# Editing an antibody against a core-binding domain protein

The starting design is an antibody Fv that sits against helices and a connecting loop of a core-binding (CB) domain-containing protein from Clostridiaceae. All structures and binding effects here are computed, not measured in a laboratory.

Target: MTKSNFKAYLKKQGQSIGKYYPKGKALGLNAINDIIMWANRVERLFDLNLDVIAQGSKETQELLKKINHSNLVSDKQKRNYSGAVRAYFEFINGHVLPSEQ

Starting design: VH: QVELVQSGAEVKKPGESLKISCKGSGYDFDIGNIGWVRQAPGKGLEWMGIIYPQFDLSRYSPSFQGQVTISADKSISTAYLQWSSLKASDTAMYYCARQRIQNTDNGREYWGQGTLVTVSS VL: DIALTQPASVSGSPGQSITISCTGTSSDIGDNDYVSWYQQHPGKAPKLMIYEVSKRPSGVSNRFSGSKSGNTASLTISGLQAEDEADYYCSSYDIRLLLAVFGGGTKLTVL

Here is the predicted structure of the unmutated complex.
Amino acid sequence: MTKSNFKAYLKKQGQSIGKYYPKGKALGLNAINDIIMWANRVERLFDLNLDVIAQGSKETQELLKKINHSNLVSDKQKRNYSGAVRAYFEFINGHVLPSEQ
Amino acid sequence: QVELVQSGAEVKKPGESLKISCKGSGYDFDIGNIGWVRQAPGKGLEWMGIIYPQFDLSRYSPSFQGQVTISADKSISTAYLQWSSLKASDTAMYYCARQRIQNTDNGREYWGQGTLVTVSS
Amino acid sequence: DIALTQPASVSGSPGQSITISCTGTSSDIGDNDYVSWYQQHPGKAPKLMIYEVSKRPSGVSNRFSGSKSGNTASLTISGLQAEDEADYYCSSYDIRLLLAVFGGGTKLTVL
Repeated sequence: MTKSNFKAYLKKQGQSIGKYYPKGKALGLNAINDIIMWANRVERLFDLNLDVIAQGSKETQELLKKINHSNLVSDKQKRNYSGAVRAYFEFINGHVLPSEQ
Repeated sequence: QVELVQSGAEVKKPGESLKISCKGSGYDFDIGNIGWVRQAPGKGLEWMGIIYPQFDLSRYSPSFQGQVTISADKSISTAYLQWSSLKASDTAMYYCARQRIQNTDNGREYWGQGTLVTVSS
Repeated sequence: DIALTQPASVSGSPGQSITISCTGTSSDIGDNDYVSWYQQHPGKAPKLMIYEVSKRPSGVSNRFSGSKSGNTASLTISGLQAEDEADYYCSSYDIRLLLAVFGGGTKLTVL
């Protein structure tokens, strides 16, 4: 994961639109650091590089399925980790992840 | 214990095909990746490429793109490195490794014992 | 091409400290925390000694330490012992290839 570039991306997006946190508010540094931490935890749990996996929509969707079916991840963690993976996909590809079904 | 066991040494002629194997045990083979490394006699290490078995996703170094095929069979926890037509310049030691992207096992990284491939006329 | 530059050889006496350098660019070493160091004895598979710039795997002696400054990563071995005589490779993630690459290797001789 290219952590510093992802942090810069989140700061830029969070200042424009509240799409990863409460609507109408800029993304605070604590929220940015949390998203980065959750992306790191996904990489650690599945021993993968999000730079590689997030290149493809199908691979990213498969990773989201693995997160949601994991018995080792709480419901709150599932939402947080999935949000971080989607944010990283958008950072890599410049568009939202197609269809989550 | 976590272990990567490679297939035995090979002596081949130019133009022959070859598929060597790397069997993982003691961990969930679907998590993480397997990388292949070449070391020509008296030379340094070169990453050839990787496979993420869970995603059936392979990536190749530019020098090896189109030269080899990396594949896996998750049902037997085995990764493969394959040539359709060997060249004398393919003579080398080949290692498989569980490539470390993130520290998920106290920094431990696992390497196979190596497979010596000799290609000579 | 993304190449990591190492000295071809270094030497030291038993009990001394030595440092092996690995120089790349901002995109592979400077801005990258995925720098690793490998030890290889003749006829054996490489062994991971340092990962993520400065972290030691379980079971690796604290005589081995890693650091980086700018585009140069360094492996330092203190209290040199005869068994430290080996080839040492740095490796770093290449963000353009989405793969790791090796440095050219450094032969350490213990005199």

HC and LC mark the binder's heavy and light chains, each numbered sequentially. In CDR-H2, HC Tyr52 and Phe55 cover a hydrophobic patch around target Leu48 and Ile53. CDR-H3 lies along target Glu43, Arg44 and the loop from Asp47 to Asn49, while CDR-L3 meets target Asn49 and Asp51. Each candidate is made from the working design, the best so far, and compared with it.

## 1. HC R59N + HC I101L

HC Arg59 rests on target Val52, and HC Ile101 on target Leu48 and Asn49. Carrying both edits, the binder is predicted to attach far less firmly. No reliable pose emerges. Asparagine may be too short, or leucine's branching may fit poorly, but the pair leaves the cause open.

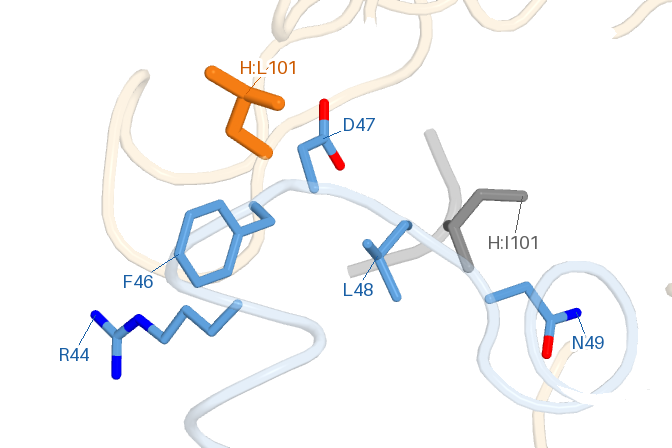
HC I101L is overlaid on the earlier pose, with the old side chain gray, the new one orange, and target residues including Asp47, Leu48 and Asn49 blue. Throughout, dashed lines are the polar contacts of just the one model drawn; the text goes by what most predictions agree on, which may be fewer bonds.

## 2. HC Q99V

HC Gln99, in CDR-H3, has no lasting contact with the target. The edit is likely an improvement, and it joins the working design.

Valine only grazes target Asp47, but HC Asn33 and Gln102 gain hydrogen bonds to the backbones of target Asp47 and Leu48, respectively. HC Arg98 loses its salt bridge to target Asp47, and some LC packing goes too. The β-branched valine may help by reshaping CDR-H3.

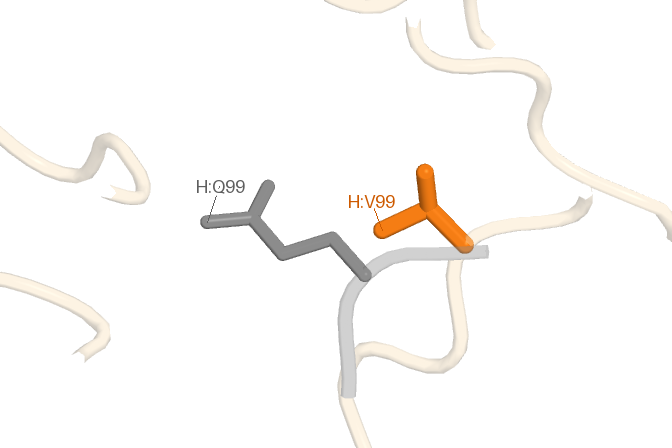
HC Q99V is shown with no target residue close enough to draw.

## 3. HC F55T

HC Phe55 nestles among target Leu48, Ile53, Glu59, Glu62 and Leu63. The variant is expected to bind far less tightly than the working design. Its placement becomes uncertain, probably because small, polar threonine cannot cover the hydrophobic surface under the ring.

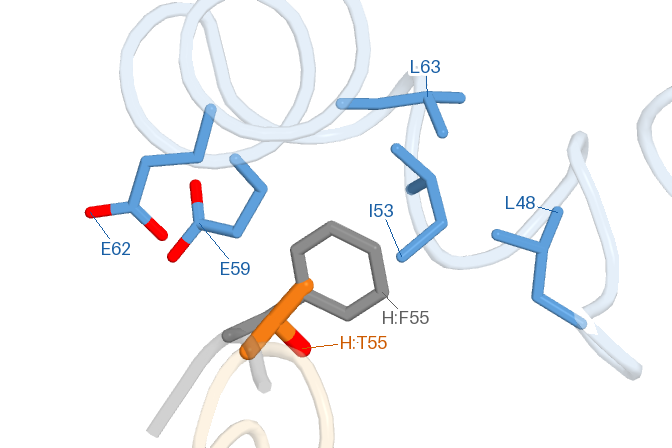
HC F55T appears with target Leu48, Ile53, Glu59, Glu62 and Leu63.

## 4. HC Y52G + HC Q54Y

HC Tyr52 covers target Leu48, Val52 and Ile53. HC Gln54 leans on target Lys66 and hydrogen-bonds to the backbone of target Phe46. With these edits, the modelled binder binds far less readily and lacks a dependable pose. Stripping away the ring at 52 and replacing the amide at 54 could each be costly.

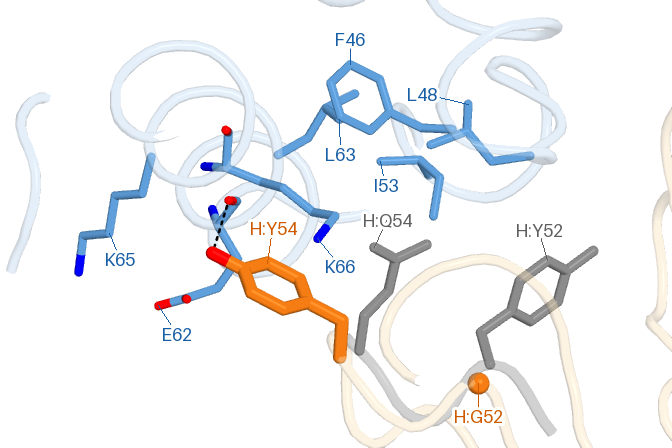
HC Y52G + HC Q54Y appears near target Phe46, Leu48, Ile53 and Lys66.

## 5. LC D33N + LC I95N

Neither LC Asp33 in CDR-L1 nor LC Ile95 in CDR-L3 steadily touches the target. The variant's predicted grip tightens, and both edits are carried forward. The asparagines make no steady contact either, so contacts do not explain the gain, and neither edit can take sole credit.

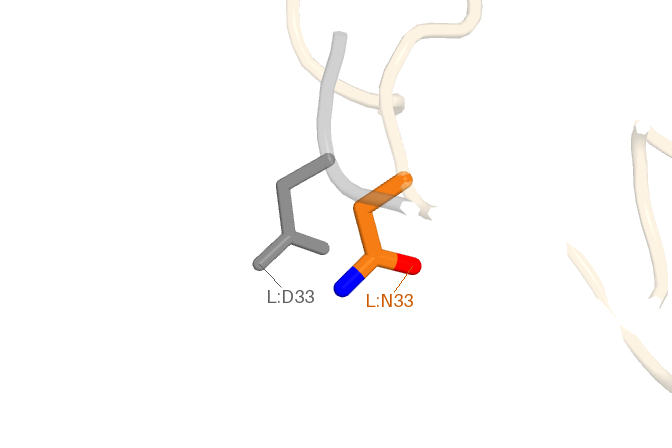
LC D33N is shown with no target residue in drawing range.

## 6. HC I31H + LC Y93F

HC Ile31, in CDR-H1, brushes target Asp47, and LC Tyr93 hydrogen-bonds to target Asn49. Carrying this pair, the binder is expected to attach about as firmly, so the working design stands. Histidine still brushes target Asp47, while phenylalanine only skims target Asn49. The hydrogen bond lost with the hydroxyl seems dispensable here.

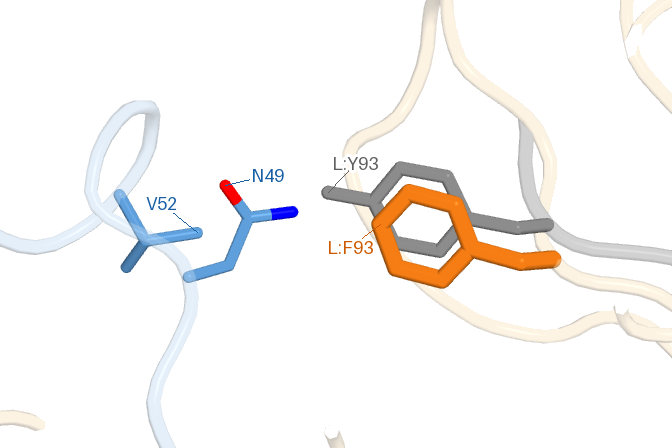
LC Y93F appears beside target Asn49 and Val52.

## 7. HC N106D

HC Asn106 sits in CDR-H3 without a regular partner on the target. The edit is likely a wash and is not kept. Aspartate finds no partner either, although HC Gln102 gains packing against target Asp47. The added charge is probably too peripheral to matter.

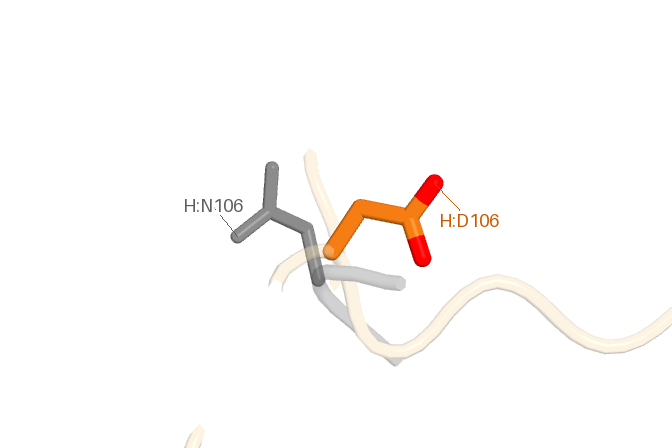
HC N106D is shown with the old binder overlaid on the new pose and no target residue near enough to draw.

## 8. HC L57R + HC Q102D

HC Leu57, in CDR-H2, lies against target Glu59. HC Gln102 lies against target Glu43 and Arg44, its backbone hydrogen-bonded to target Asp47. The variant is predicted to bind far less tightly, with no trustworthy pose. The acidic target residues nearby may repel aspartate, though arginine could also be responsible.

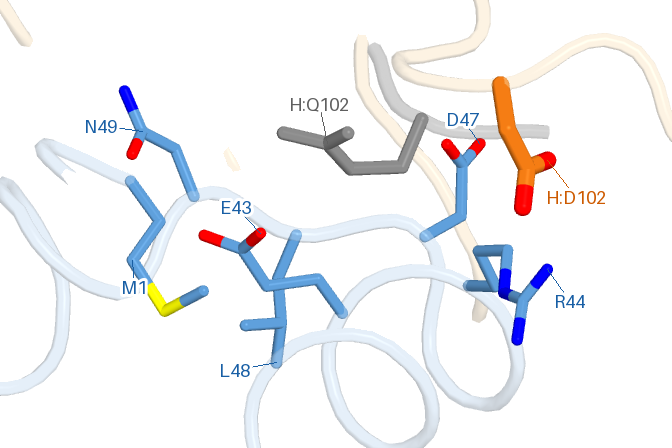
HC Q102D appears with target Glu43, Arg44 and Asp47.

## 9. HC R100F + HC Q102N

HC Arg100 now only grazes target Asp47, while HC Gln102 meets target Glu43, Arg44 and Asp47. So edited, the modelled binder binds much as before, and the pair is set aside.

Phenylalanine keeps the glancing touch. Asparagine preserves glutamine's contacts and adds hydrogen bonds to the backbones of target Glu43 and Leu48. A shorter neutral amide apparently fits at 102, and the charge at 100 seems optional.

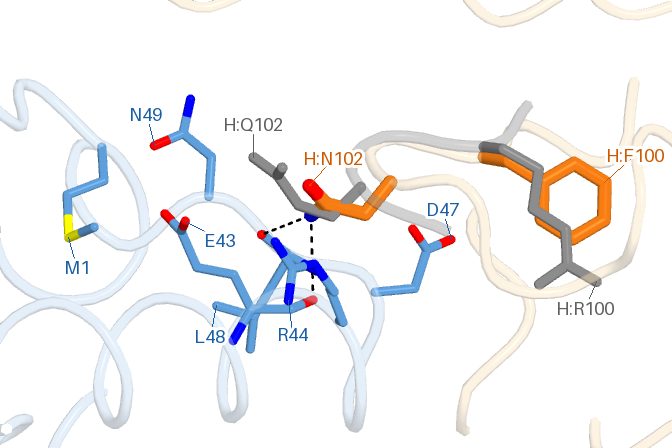
HC R100F + HC Q102N appears with target Glu43, Arg44, Asp47 and Leu48.

## 10. HC I101F + HC N103R

HC Ile101 fits along target Asp47, Leu48 and Asn49, whereas HC Asn103 has no steady contact. The variant's computed grip loosens. Phenylalanine retains the backbone hydrogen bond to target Asp47 but loses its packing there, and arginine finds no partner. The loop may prefer isoleucine's shape, though the edits are not separated.

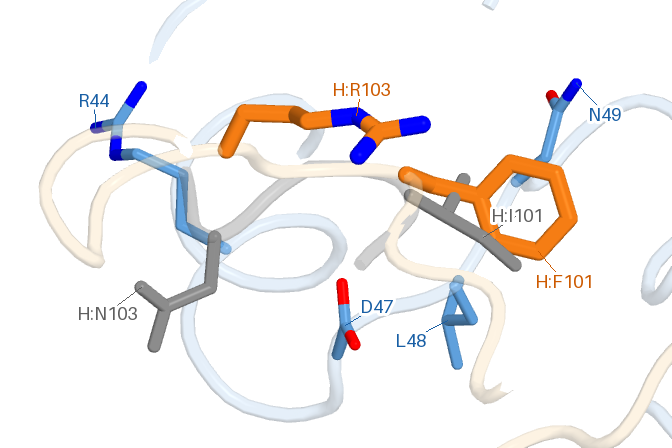
HC I101F + HC N103R appears beside target Arg44, Asp47, Leu48 and Asn49.

## 11. HC Y52K

In the working design, HC Tyr52 rests on target Val52. Carrying lysine there, the binder is predicted to attach far less firmly. No convincing pose remains. A flexible, charged side chain is probably a poor substitute for a ring on this nonpolar surface.

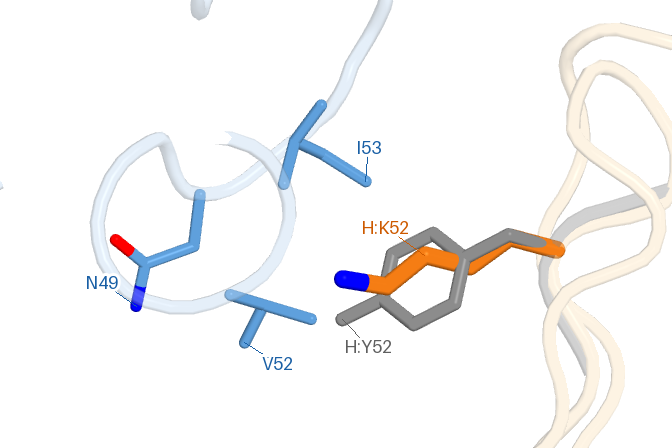
HC Y52K is overlaid on the earlier pose near target Asn49, Val52 and Ile53.

## 12. HC F55Y + HC L57H

HC Phe55 contacts target Leu48, Ile53, Glu62 and Leu63, and HC Leu57 contacts target Glu59. The pair is likely a major setback, and the binder cannot be reliably placed. Burying tyrosine's hydroxyl without a hydrogen-bond partner could be the problem, but histidine may contribute.

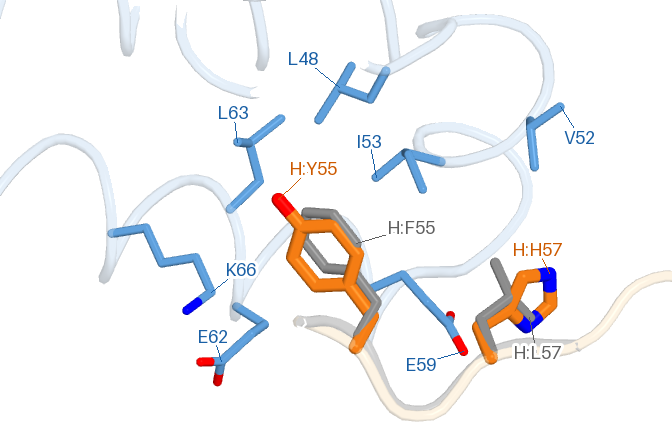
HC F55Y + HC L57H is overlaid on the earlier pose by target Leu48, Ile53, Glu59 and Leu63.

## 13. HC Y52I + HC Q102E

HC Tyr52 touches target Val52, and HC Gln102 meets target Glu43, Arg44 and Asp47. The variant is expected to bind far less tightly than the working design.

Isoleucine makes no lasting contact, and glutamate trades target Arg44 for Leu48. HC Arg59, LC Tyr93 and LC Leu98 also lose contacts. A new salt bridge from LC Arg96 to target Asp51 and a backbone hydrogen bond from LC Asn95 to target Asn49 do not compensate. The missing ring, the added charge or both may shift the interface.

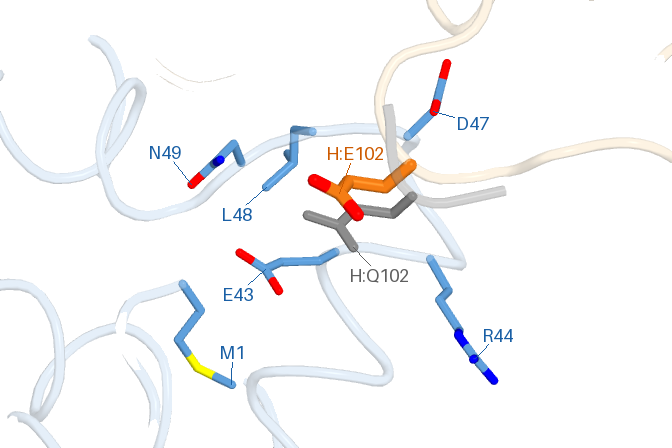
HC Q102E appears with target Glu43, Arg44, Asp47 and Leu48.

## 14. HC L57Y + HC N103W

HC Leu57 leans on target Glu59, while HC Asn103 has no regular partner. With aromatics at both positions, the modelled binder binds far less readily. The extra bulk may crowd the interface, but without a dependable pose that remains a guess.

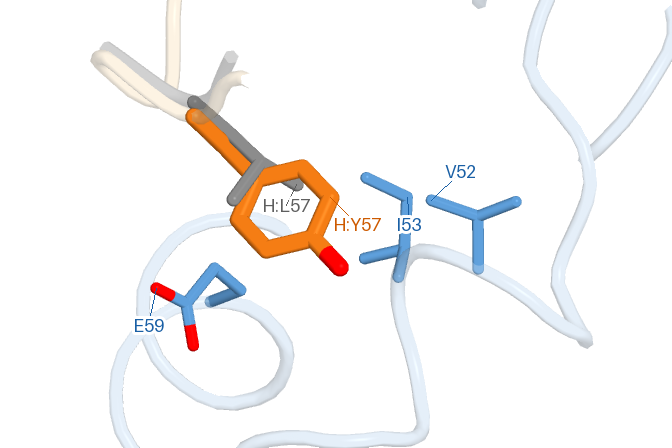
HC L57Y appears near target Val52, Ile53 and Glu59.

## 15. HC L57F + HC R59G

HC Leu57 and Arg59 sit against target Glu59 and Val52, respectively. The variant's predicted grip loosens sharply, and its pose is unresolved. A ring may fit poorly at 57, while glycine removes the packing side chain at 59 and could make CDR-H2 too flexible.

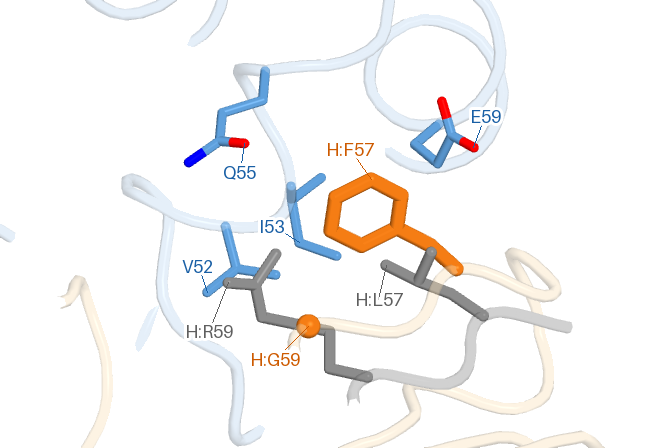
HC L57F + HC R59G appears with target Val52, Ile53, Gln55 and Glu59.

## 16. HC Y52D

HC Tyr52 lies against target Val52. Carrying aspartate instead, the binder is expected to attach far less firmly, with no credible pose. Both charges have now fared badly here, which suggests that the position needs broad, uncharged packing.

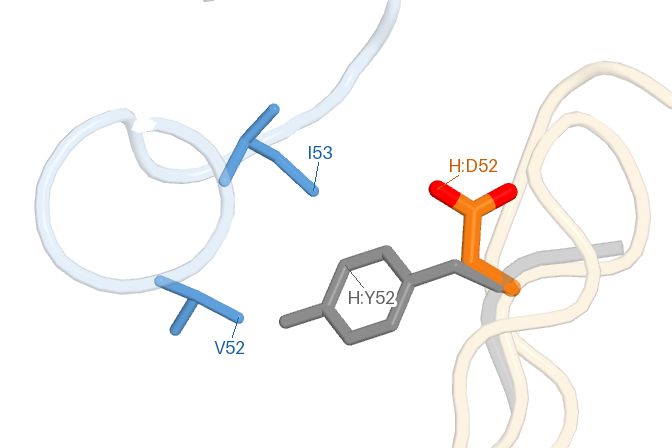
HC Y52D is overlaid on the earlier pose beside target Val52 and Ile53.

## 17. HC I31K + HC P53T

HC Ile31 skims target Asp47, and HC Pro53, in CDR-H2, has no steady contact. The pair is likely an improvement and enters the working design.

Neither new residue steadily touches the target, though HC Gln102 gains packing against target Asp47. That contact also appears in candidates 6 and 7 without benefit, so it explains little. Replacing proline might let the neighboring rings settle better, but neither edit is tested alone.

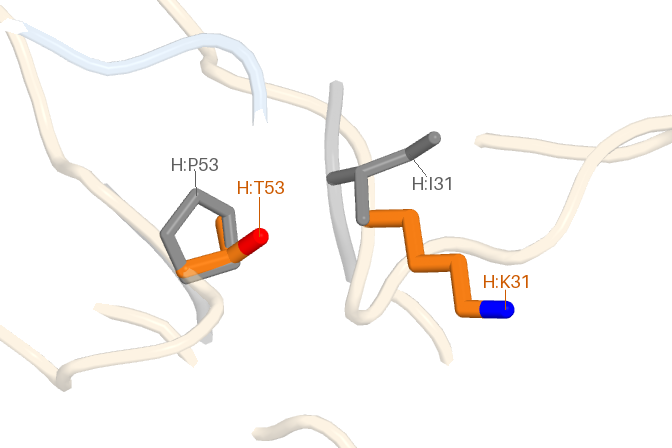
HC I31K + HC P53T is shown with no target residue close enough to draw.

## 18. HC Y52F + HC F55Y

HC Tyr52 now covers target Leu48, Val52 and Ile53, while HC Phe55 reaches target Leu48, Ile53, Glu59, Glu62, Leu63 and Lys66. The variant is predicted to bind far less tightly and has no reliable pose. Both rings remain, so hydroxyl placement seems to matter. HC F55Y, shared with candidate 12, is a suspect but is never isolated.

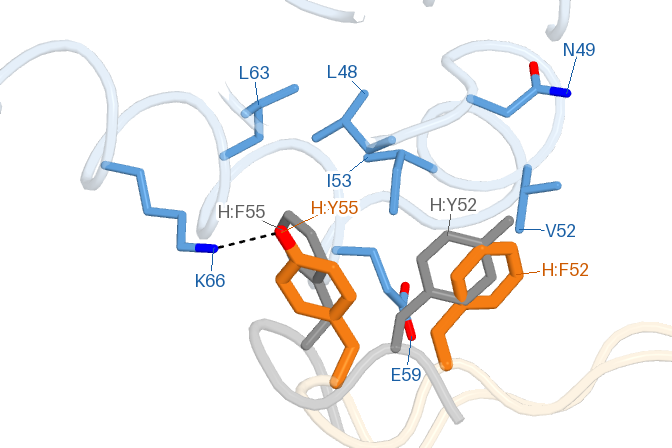
HC Y52F + HC F55Y appears among target Leu48, Val52, Ile53 and Leu63.

## The final design

The best design is candidate 17, which carries HC I31K + HC P53T + HC Q99V + LC D33N + LC I95N.

Final sequence: VH: QVELVQSGAEVKKPGESLKISCKGSGYDFDKGNIGWVRQAPGKGLEWMGIIYTQFDLSRYSPSFQGQVTISADKSISTAYLQWSSLKASDTAMYYCARVRIQNTDNGREYWGQGTLVTVSS VL: DIALTQPASVSGSPGQSITISCTGTSSDIGDNNYVSWYQQHPGKAPKLMIYEVSKRPSGVSNRFSGSKSGNTASLTISGLQAEDEADYYCSSYDNRLLLAVFGGGTKLTVL

It is predicted to bind far better than the start, with moderate confidence in the modelled interface. None of the retained edits makes a substantial target contact, so their benefit is probably indirect.

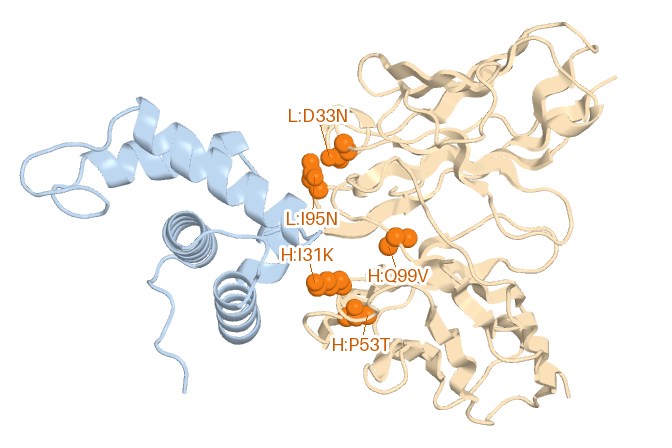
The final complex shows the target in pale blue and the binder in pale orange, with side chains that differ from the start as orange spheres.

## What this target wants

The predictions favor tyrosine at HC 52 and phenylalanine at HC 55, covering the hydrophobic patch of target Leu48, Val52, Ile53 and Leu63. Around them, HC Gln54 hydrogen-bonds to the backbone of target Phe46, HC Asp30 forms a salt bridge with target Lys66, and HC Arg59 rests on target Val52.

Along the target's Asp47 loop, they favor isoleucine at HC 101 and a neutral amide at HC 102, supported by hydrogen bonds from HC Asn33 and by valine at HC 99.

The clearest things to avoid are a charge at HC 52 and a small polar residue at HC 55. Paired edits also argue, less directly, against tyrosine at HC 55, acids at HC 102, and replacing HC Leu57 or Arg59. Overall, the predictions favor preserving the central contacts and tuning the loop residues beside them.